# Fitting an antibody to the charged and oily surface of HlyU

This site on the transcriptional activator HlyU from Polymorphum gilvum mixes acidic, basic and hydrophobic side chains. A binder has to cover the oily surfaces without burying charges that lack partners. All structures and binding effects described here come from computation, not measurement.

Target sequence: MGKIFGSLFKGDTKGDREPETVEVEYNGYRIVAAPRQANGQWQVAGRIVLETEGTLRQHEFVRADHLSSREDAADFTVRKAKLMIDQQGERIFG

Starting antibody Fv: VH: EVQLVESGGGLVQPGGSLRLSCAASGFTFSDYDIHWVRQAPGKGLEWVAVILPGYGSTAYADSVKGRFTISADTSKNTAYLQMNSLRAEDTAVYYCARELNPYYPVIAYWGQGTLVTVSS VL: DIQMTQSPSSLSASVGDRVTITCRASQDVEVSLAWYQQKPGKAPKLLIYSANFLQSGVPSRFSGSGSGTDFTLTISSLQPEDFATYYCQQNFFMLYTFGQGTKVEIK

Modelled complex:
Amino acid sequence: MGKIFGSLFKGDTKGDREPETVEVEYNGYRIVAAPRQANGQWQVAGRIVLETEGTLRQHEFVRADHLSSREDAADFTVRKAKLMIDQQGERIFG
Amino acid sequence: EVQLVESGGGLVQPGGSLRLSCAASGFTFSDYDIHWVRQAPGKGLEWVAVILPGYGSTAYADSVKGRFTISADTSKNTAYLQMNSLRAEDTAVYYCARELNPYYPVIAYWGQGTLVTVSS
Amino acid sequence: DIQMTQSPSSLSASVGDRVTITCRASQDVEVSLAWYQQKPGKAPKLLIYSANFLQSGVPSRFSGSGSGTDFTLTISSLQPEDFATYYCQQNFFMLYTFGQGTKVEIK
Repeated sequence: MGKIFGSLFKGDTKGDREPETVEVEYNGYRIVAAPRQANGQWQVAGRIVLETEGTLRQHEFVRADHLSSREDAADFTVRKAKLMIDQQGERIFG
Repeated sequence: EVQLVESGGGLVQPGGSLRLSCAASGFTFSDYDIHWVRQAPGKGLEWVAVILPGYGSTAYADSVKGRFTISADTSKNTAYLQMNSLRAEDTAVYYCARELNPYYPVIAYWGQGTLVTVSS
Repeated sequence: DIQMTQSPSSLSASVGDRVTITCRASQDVEVSLAWYQQKPGKAPKLLIYSANFLQSGVPSRFSGSGSGTDFTLTISSLQPEDFATYYCQQNFFMLYTFGQGTKVEIK
């Protein structure tokens, strides 16, 4: 009987190689850039977090933009998040 | 207030070249992805290309890859579409477009379009 | 490559009818799906973004639903000005693929 090769061949199945996130403080918000690896590129993704009086509000976003390096995708994510905070403030959380 | 104005369309022979321009105003040009979308007469919308002006990164539809080049001049708030090796199937109205906001990468603002006709 | 398939390709309906248009993605696009209306000779107009958010200035008779691969645009009570072609578009992958369109004709 064949072994469970599908699960064994996920490369990093047992891996502890989760990519580190980039966190930036901006105007009282915390920006967490967490680009997603896809087909040798990095998709722009992250979340904007605001804690007020013990209440944590956050909004996740994913963009179509893909960049060739994780660092560039993270920088792009932070830049877009800063623009959103500047334009909308707490209205991000709807 | 957001305005996008395409120019440079016209009649061109197969195998020829044409450069389209998209003059942008009413927003900080480098903050937004800029797209080209085309529509052949009587046909549906076809996305063509995108540029991320702050990073210079681009992507293309397979139908135009290797023949078309999107670029931007941030100092002039203008995006361009260089179209080489034109074919009859490239005949279309070409729209320049901008995403809604930095959060949602959905196309929301469109120019009026410029017609490109590729014909002998 | 991601394919976006709309159904139906065309439909005829009367003023006041409820109209439903579907869009199927060949891959999971989460909620990154937009709907556009286009009238002859005009640029497209954004109706719905992120699957179910109504764009400013769009009448409340328009609504969107779905996630993943299956999405729906609904017009709750068709009006004469809704005669148009409707397109879905995914914006989860960098190719920004449009569906082939659905032409809505008023009887």

Each chain is numbered sequentially. Binder residues are marked VH or VL, and unmarked residues are the target's. Each round is compared with the reference, the best design so far.

## Round 1

Q: What comes of lysine in place of VH Leu52 and arginine in place of VL Phe92?

A: Predicted binding is reduced. The lysine forms a salt bridge with Asp65, but the arginine gives up packing against Val62 and sits near the positive Arg36. Those costs may outweigh the new bridge.

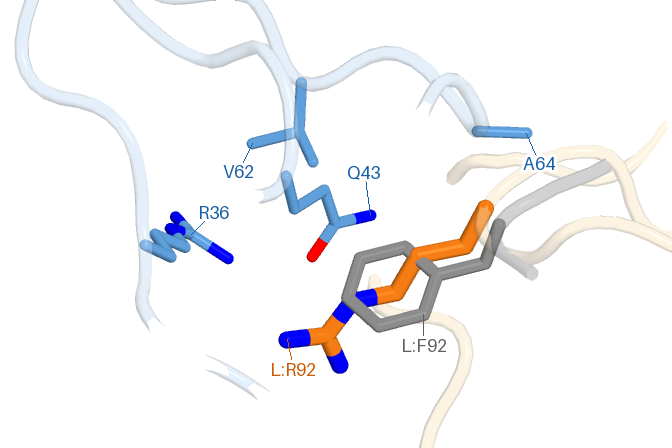
Arginine (orange) in place of VL Phe92 (gray), with target Arg36, Gln43 and Val62 (blue). These views use one predicted model apiece and draw its polar contacts as dashes; the text counts only contacts that most of the models share.

## Round 2

Q: What about threonine in place of VH Tyr55, aspartate in place of VH Glu99, phenylalanine in place of VH Tyr104 and leucine in place of VL Phe93?

A: The calculation strongly disfavors the set and finds no reliable binding geometry. Shortening VH Glu99 may strain its salt bridges to Arg63 and Lys80, while threonine offers less surface to Leu67 and Phe76.

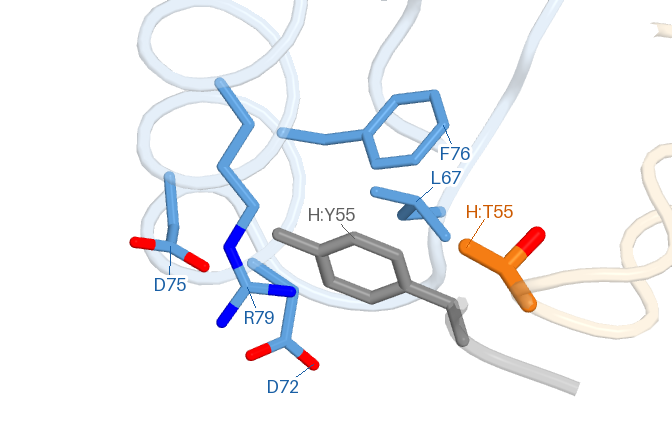
Threonine in place of VH Tyr55, with Leu67, Asp75 and Phe76.

## Round 3

Q: How do leucine in place of VH Pro53 and lysine in place of VH Tyr55 fare?

A: Predicted binding is improved, and both enter the reference. The lysine loses tyrosine's hydrogen bonds but still lies against Leu67 and Phe76, adding a salt bridge to Asp72. Its hydrocarbon stem and charged tip seem suited to this patch, though the leucine, which only grazes Phe76 and Arg79, may also contribute.

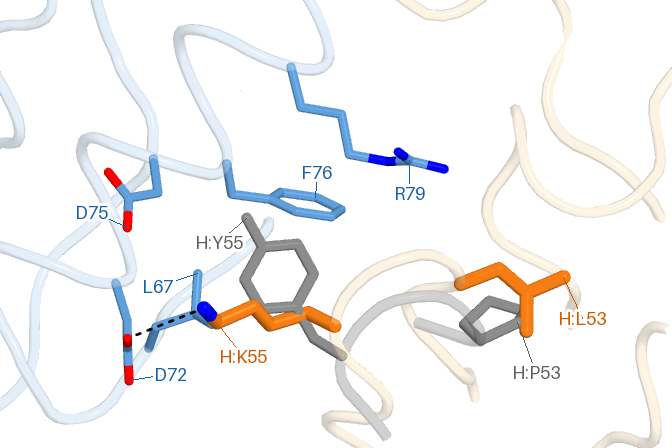
Leucine and lysine in place of VH Pro53 and VH Tyr55, with Asp72, Phe76 and Arg79.

## Round 4

Q: What follows from serine in place of VH Tyr32 and phenylalanine in place of VH Leu52?

A: A much weaker binder is expected, with uncertain placement. Serine is probably too short to keep tyrosine's hydrogen bond to Gln87, and phenylalanine may fit poorly among Asp65, Leu67 and Phe76.

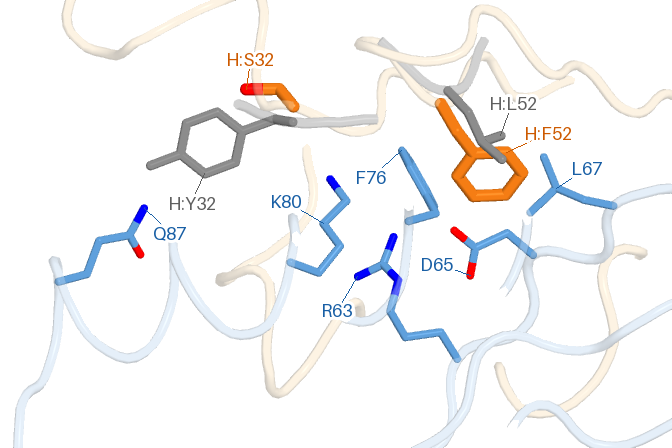
Serine and phenylalanine in place of VH Tyr32 and VH Leu52, with Asp65, Phe76 and Gln87.

## Round 5

Q: What about glycine in place of VH Asp33 and isoleucine in place of VL Phe93?

A: The pair is computed to be very unfavorable, leaving no dependable complex. VL Phe93 only brushes Ala64, so the likelier cause is losing aspartate's salt bridges to Arg63 and Lys80.

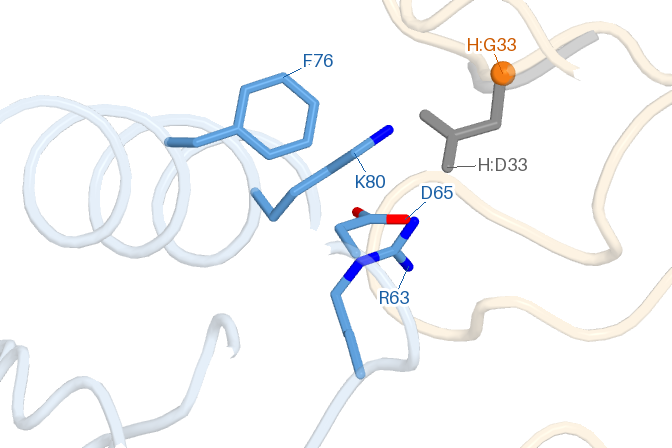
Glycine in place of VH Asp33, overlaid on the reference pose, with Arg63 and Lys80.

## Round 6

Q: How do isoleucine in place of VH Leu53 and tyrosine in place of VH Pro102 fare?

A: Predicted binding is greatly reduced, and the pose is unresolved. The proline nestles against Lys80, Leu83 and Gln87 while its backbone hydrogen-bonds to Arg63. Tyrosine may disrupt that compact arrangement.

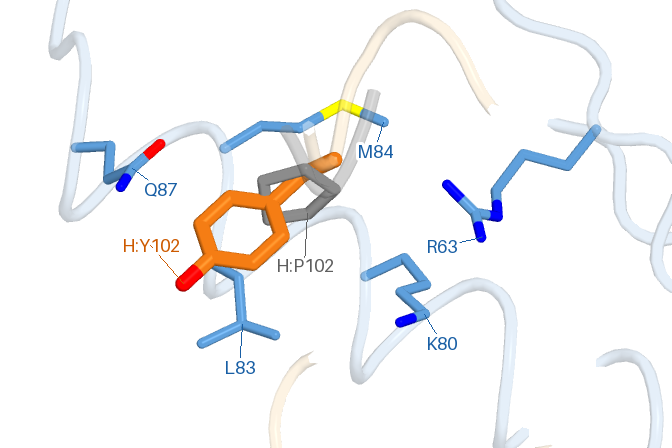
Tyrosine in place of VH Pro102, with Arg63, Lys80 and Leu83.

## Round 7

Q: What comes of phenylalanine in place of VH Tyr32, tryptophan in place of VH Tyr103, proline in place of VL Phe92 and glutamate in place of VL Phe93?

A: The set is heavily disfavored by the calculation, without a trustworthy structure. The hydroxyl that bonds to Gln87 is gone, and proline may distort the backbone that meets Gln43, but no single cause is isolated.

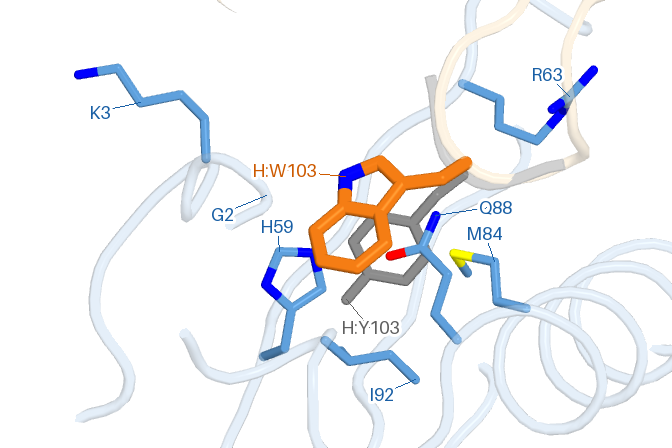
Tryptophan in place of VH Tyr103, with His59 and Met84.

## Round 8

Q: What follows from histidine in place of VH Tyr103 and tyrosine in place of VL Asn91?

A: The pair is computed to be favorable and joins the reference. Histidine hydrogen-bonds to His59 and still touches Met84, but loses Ile48 and Phe61. The new tyrosine, like the asparagine, only skims Ala64. These contacts do not explain the gain.

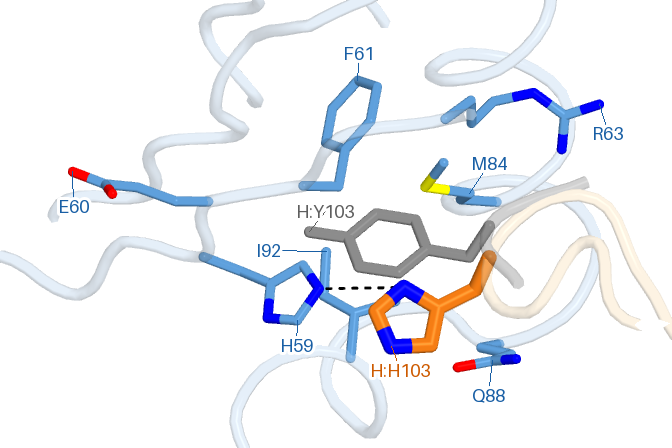
Histidine in place of VH Tyr103, with His59, Phe61 and Met84.

## Round 9

Q: What about glutamate in place of VH Asp31, tyrosine in place of VH Glu99, phenylalanine in place of VL Tyr91 and asparagine in place of VL Tyr96?

A: Predicted binding is sharply reduced, and no clear pose emerges. Arg63 and Lys80 lose an acidic partner in VH Glu99, a plausible cause, and Ala64 loses the ring of VL Tyr96.

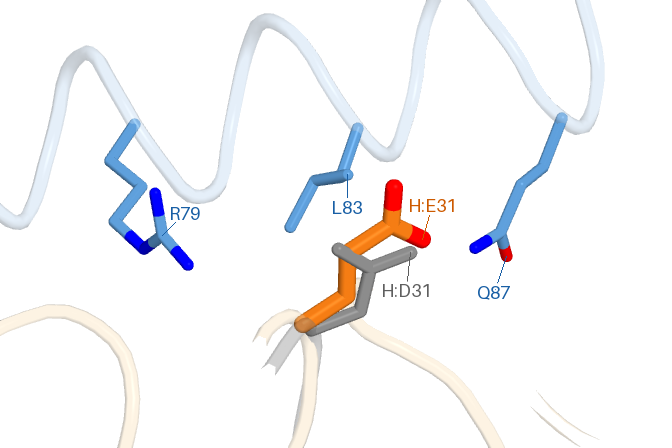
Glutamate in place of VH Asp31, overlaid on the reference pose, with Arg79, Leu83 and Gln87.

## Round 10

Q: How do tyrosine in place of VH Asp31 and glutamine in place of VH Gly54 fare?

A: The variant is expected to be a far weaker binder. Tyrosine keeps the contacts with Lys80 and Leu83, and glutamine adds packing against Phe76, Arg79 and Leu83. Removing an acid near Arg79 and losing contact with Leu67 may matter, but the size of the drop is unexplained.

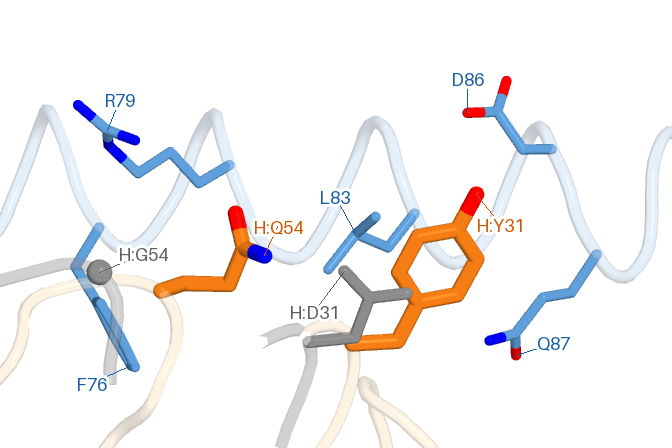
Tyrosine and glutamine in place of VH Asp31 and VH Gly54, with Phe76, Arg79 and Leu83.

## Round 11

Q: What comes of glutamate in place of VH Asp31, phenylalanine in place of VH Leu52, asparagine in place of VH Gly54 and leucine in place of VL Phe92?

A: The calculation disfavors them. Glutamate takes over the Gln87 hydrogen bond from VH Tyr32, asparagine reaches Phe76 and Leu83, and VL Leu92 preserves the old contacts. VH Phe52 loses leucine's packing against Leu67 and Phe76, which may account for the decline.

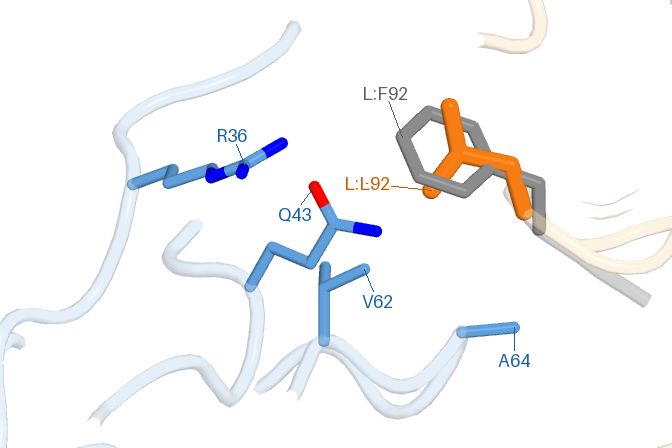
Leucine in place of VL Phe92, with Gln43 and Val62.

## Round 12

Q: What about lysine in place of VH Leu52 and tyrosine in place of VL Phe92?

A: The pair is computed to be highly unfavorable, with no settled geometry. This lysine also appears in round 1, hinting that the space beside Phe76 prefers leucine, although a new hydroxyl near Val62 could also cost.

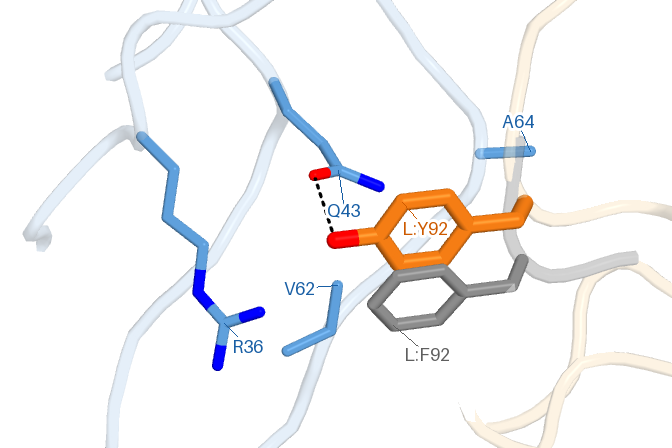
Tyrosine in place of VL Phe92, with Gln43 and Val62.

## Round 13

Q: What follows from glutamate in place of VH Asp31 and arginine in place of VH Tyr32?

A: Predicted binding is greatly reduced, and the complex is uncertain. The same glutamate permits a defined pose in round 11, so suspicion falls on replacing the tyrosine that bonds to Gln87.

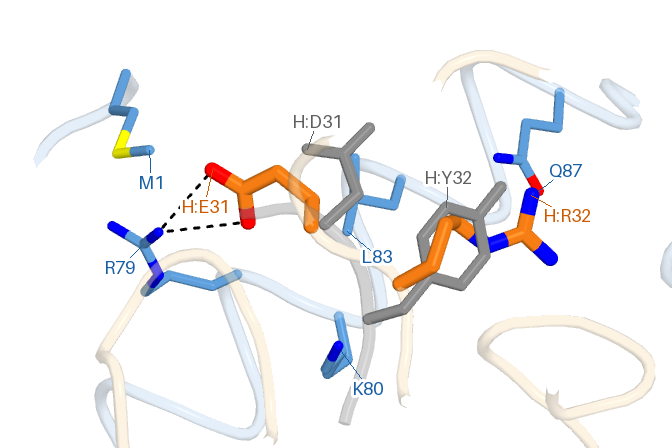
Glutamate and arginine in place of VH Asp31 and VH Tyr32, with Lys80, Leu83 and Gln87.

## Round 14

Q: How do glycine in place of VH Ser30, leucine in place of VH Asp33, serine in place of VH Leu53 and methionine in place of VL Phe93 fare?

A: The calculation strongly disfavors the variant and cannot place it reliably. As in round 5, removing the aspartate that pairs with Arg63 and Lys80 is the leading suspect.

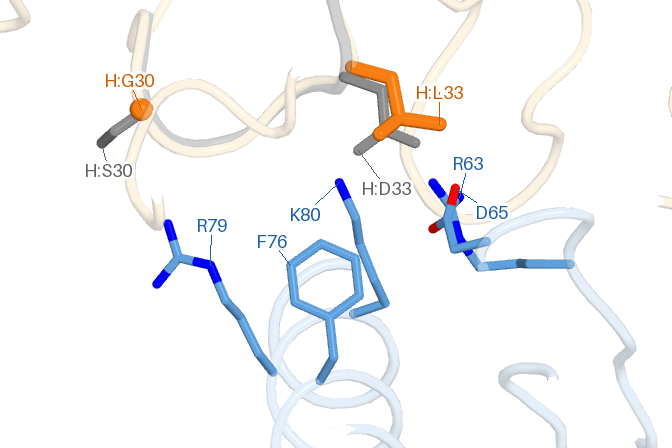
Glycine and leucine in place of VH Ser30 and VH Asp33, overlaid on the reference pose, with Arg63, Arg79 and Lys80.

## Round 15

Q: What about phenylalanine in place of VH Gly54, leucine in place of VH His103, tyrosine in place of VL Met94 and proline in place of VL Leu95?

A: A stronger binder is expected, and all four substitutions enter the reference. Phenylalanine covers Phe76 and Arg79, where glycine offers almost nothing. Leucine trades His59 for Ile48 and Phe61 while keeping Met84, and VH Tyr104 now hydrogen-bonds to His59. VL Tyr94 gives up His66 but touches Ala64 and hydrogen-bonds to Asp65, whereas the proline makes no lasting contact. Better hydrophobic coverage plausibly underlies the joint gain.

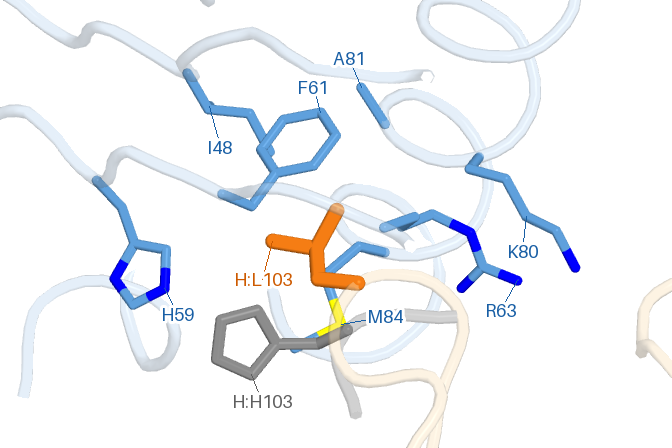
Leucine in place of VH His103, with Ile48, Phe61 and Met84.

## Round 16

Q: What comes of arginine in place of VH Pro105 and glycine in place of VL Tyr96?

A: Predicted binding is severely reduced, with no credible pose. Arginine would bring positive charge to where proline rests against Arg63, and glycine removes the ring covering Ala64. Either could be responsible.

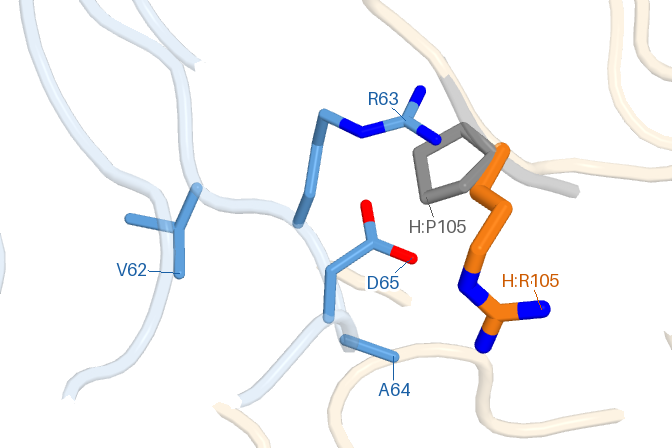
Arginine in place of VH Pro105, with Arg63 and Ala64.

## Round 17

Q: What follows from arginine in place of VH Phe54 and glycine in place of VH Leu103?

A: The pair is computed to be very unfavorable. Arginine fails to hold Phe76 and Arg79, glycine abandons Ile48, Phe61 and Met84, and the antibody shifts. Together, the two hydrophobic side chains appear to anchor it.

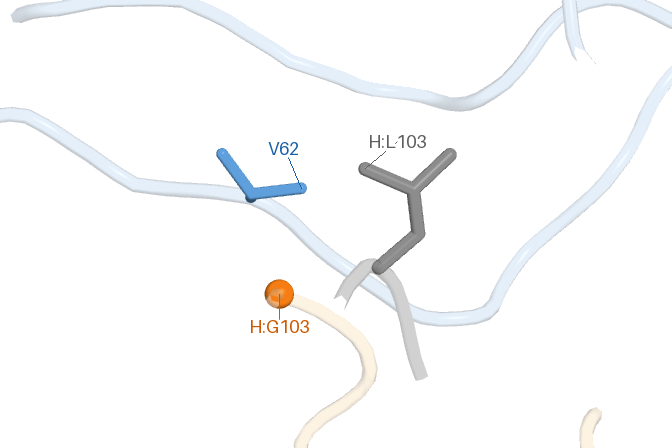
Glycine in place of VH Leu103, with Val62 and the old binder overlaid on the new pose.

## Round 18

Q: How do glutamine in place of VH Glu99 and leucine in place of VL Tyr91 fare?

A: A much weaker binder is expected. Glutamine resembles glutamate in size but loses the salt bridges to Arg63 and Lys80, while VL position 91 stays marginal to the interface. The missing charge is the likeliest cause, though VH Lys55 also loses its bridge to Asp72.

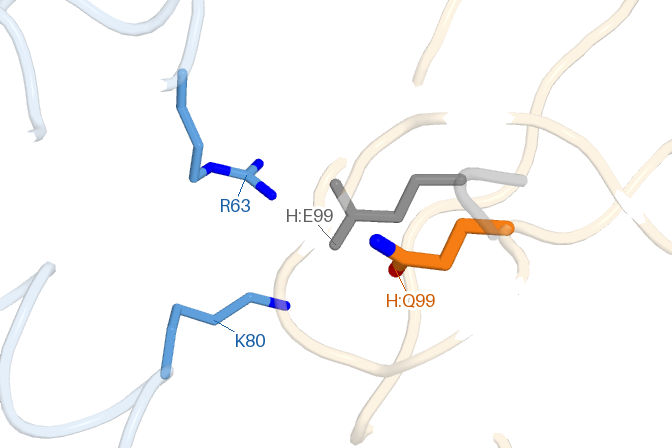
Glutamine in place of VH Glu99, with Arg63 and Lys80.

## What this target wants

The best design comes from round 15, building on rounds 3 and 8, and its predicted binding is greatly improved over the start.

Final sequence: VH: EVQLVESGGGLVQPGGSLRLSCAASGFTFSDYDIHWVRQAPGKGLEWVAVILLFKGSTAYADSVKGRFTISADTSKNTAYLQMNSLRAEDTAVYYCARELNPLYPVIAYWGQGTLVTVSS VL: DIQMTQSPSSLSASVGDRVTITCRASQDVEVSLAWYQQKPGKAPKLLIYSANFLQSGVPSRFSGSGSGTDFTLTISSLQPEDFATYYCQQYFFYPYTFGQGTKVEIK

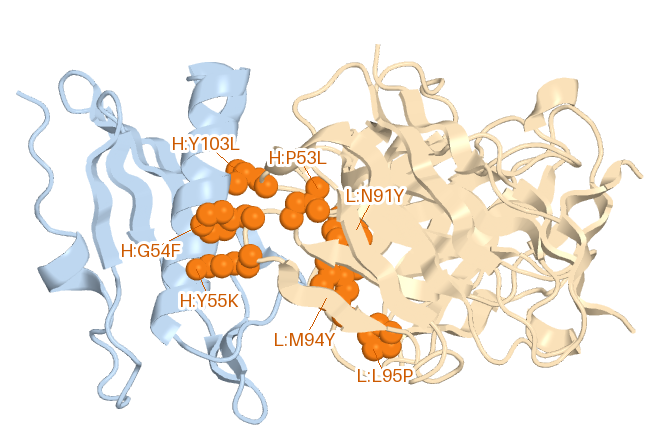
The final complex, with the target pale blue, the binder pale orange and side chains that differ from the start as orange spheres.

The predictions favor acids at VH Asp33 and VH Glu99, facing Arg63 and Lys80. Around them they favor hydrophobic packing: VH Leu52 and VH Phe54 against Phe76, VH Pro102 against Leu83, and VH Leu103 among Ile48, Phe61 and Met84. Polar partners complete the modelled interface, with VH Lys55 bridging Asp72 and Asp75, VH Tyr32 bonding to Gln87, and VL Tyr94 bonding to Asp65.

They disfavor designs that remove the central acids, strip the hydrophobic anchors, replace VH Tyr32, VH Leu52 or VH Pro102, or put positive charge beside Arg36 or Arg63. Because every round combines substitutions, each single-position preference remains an inference.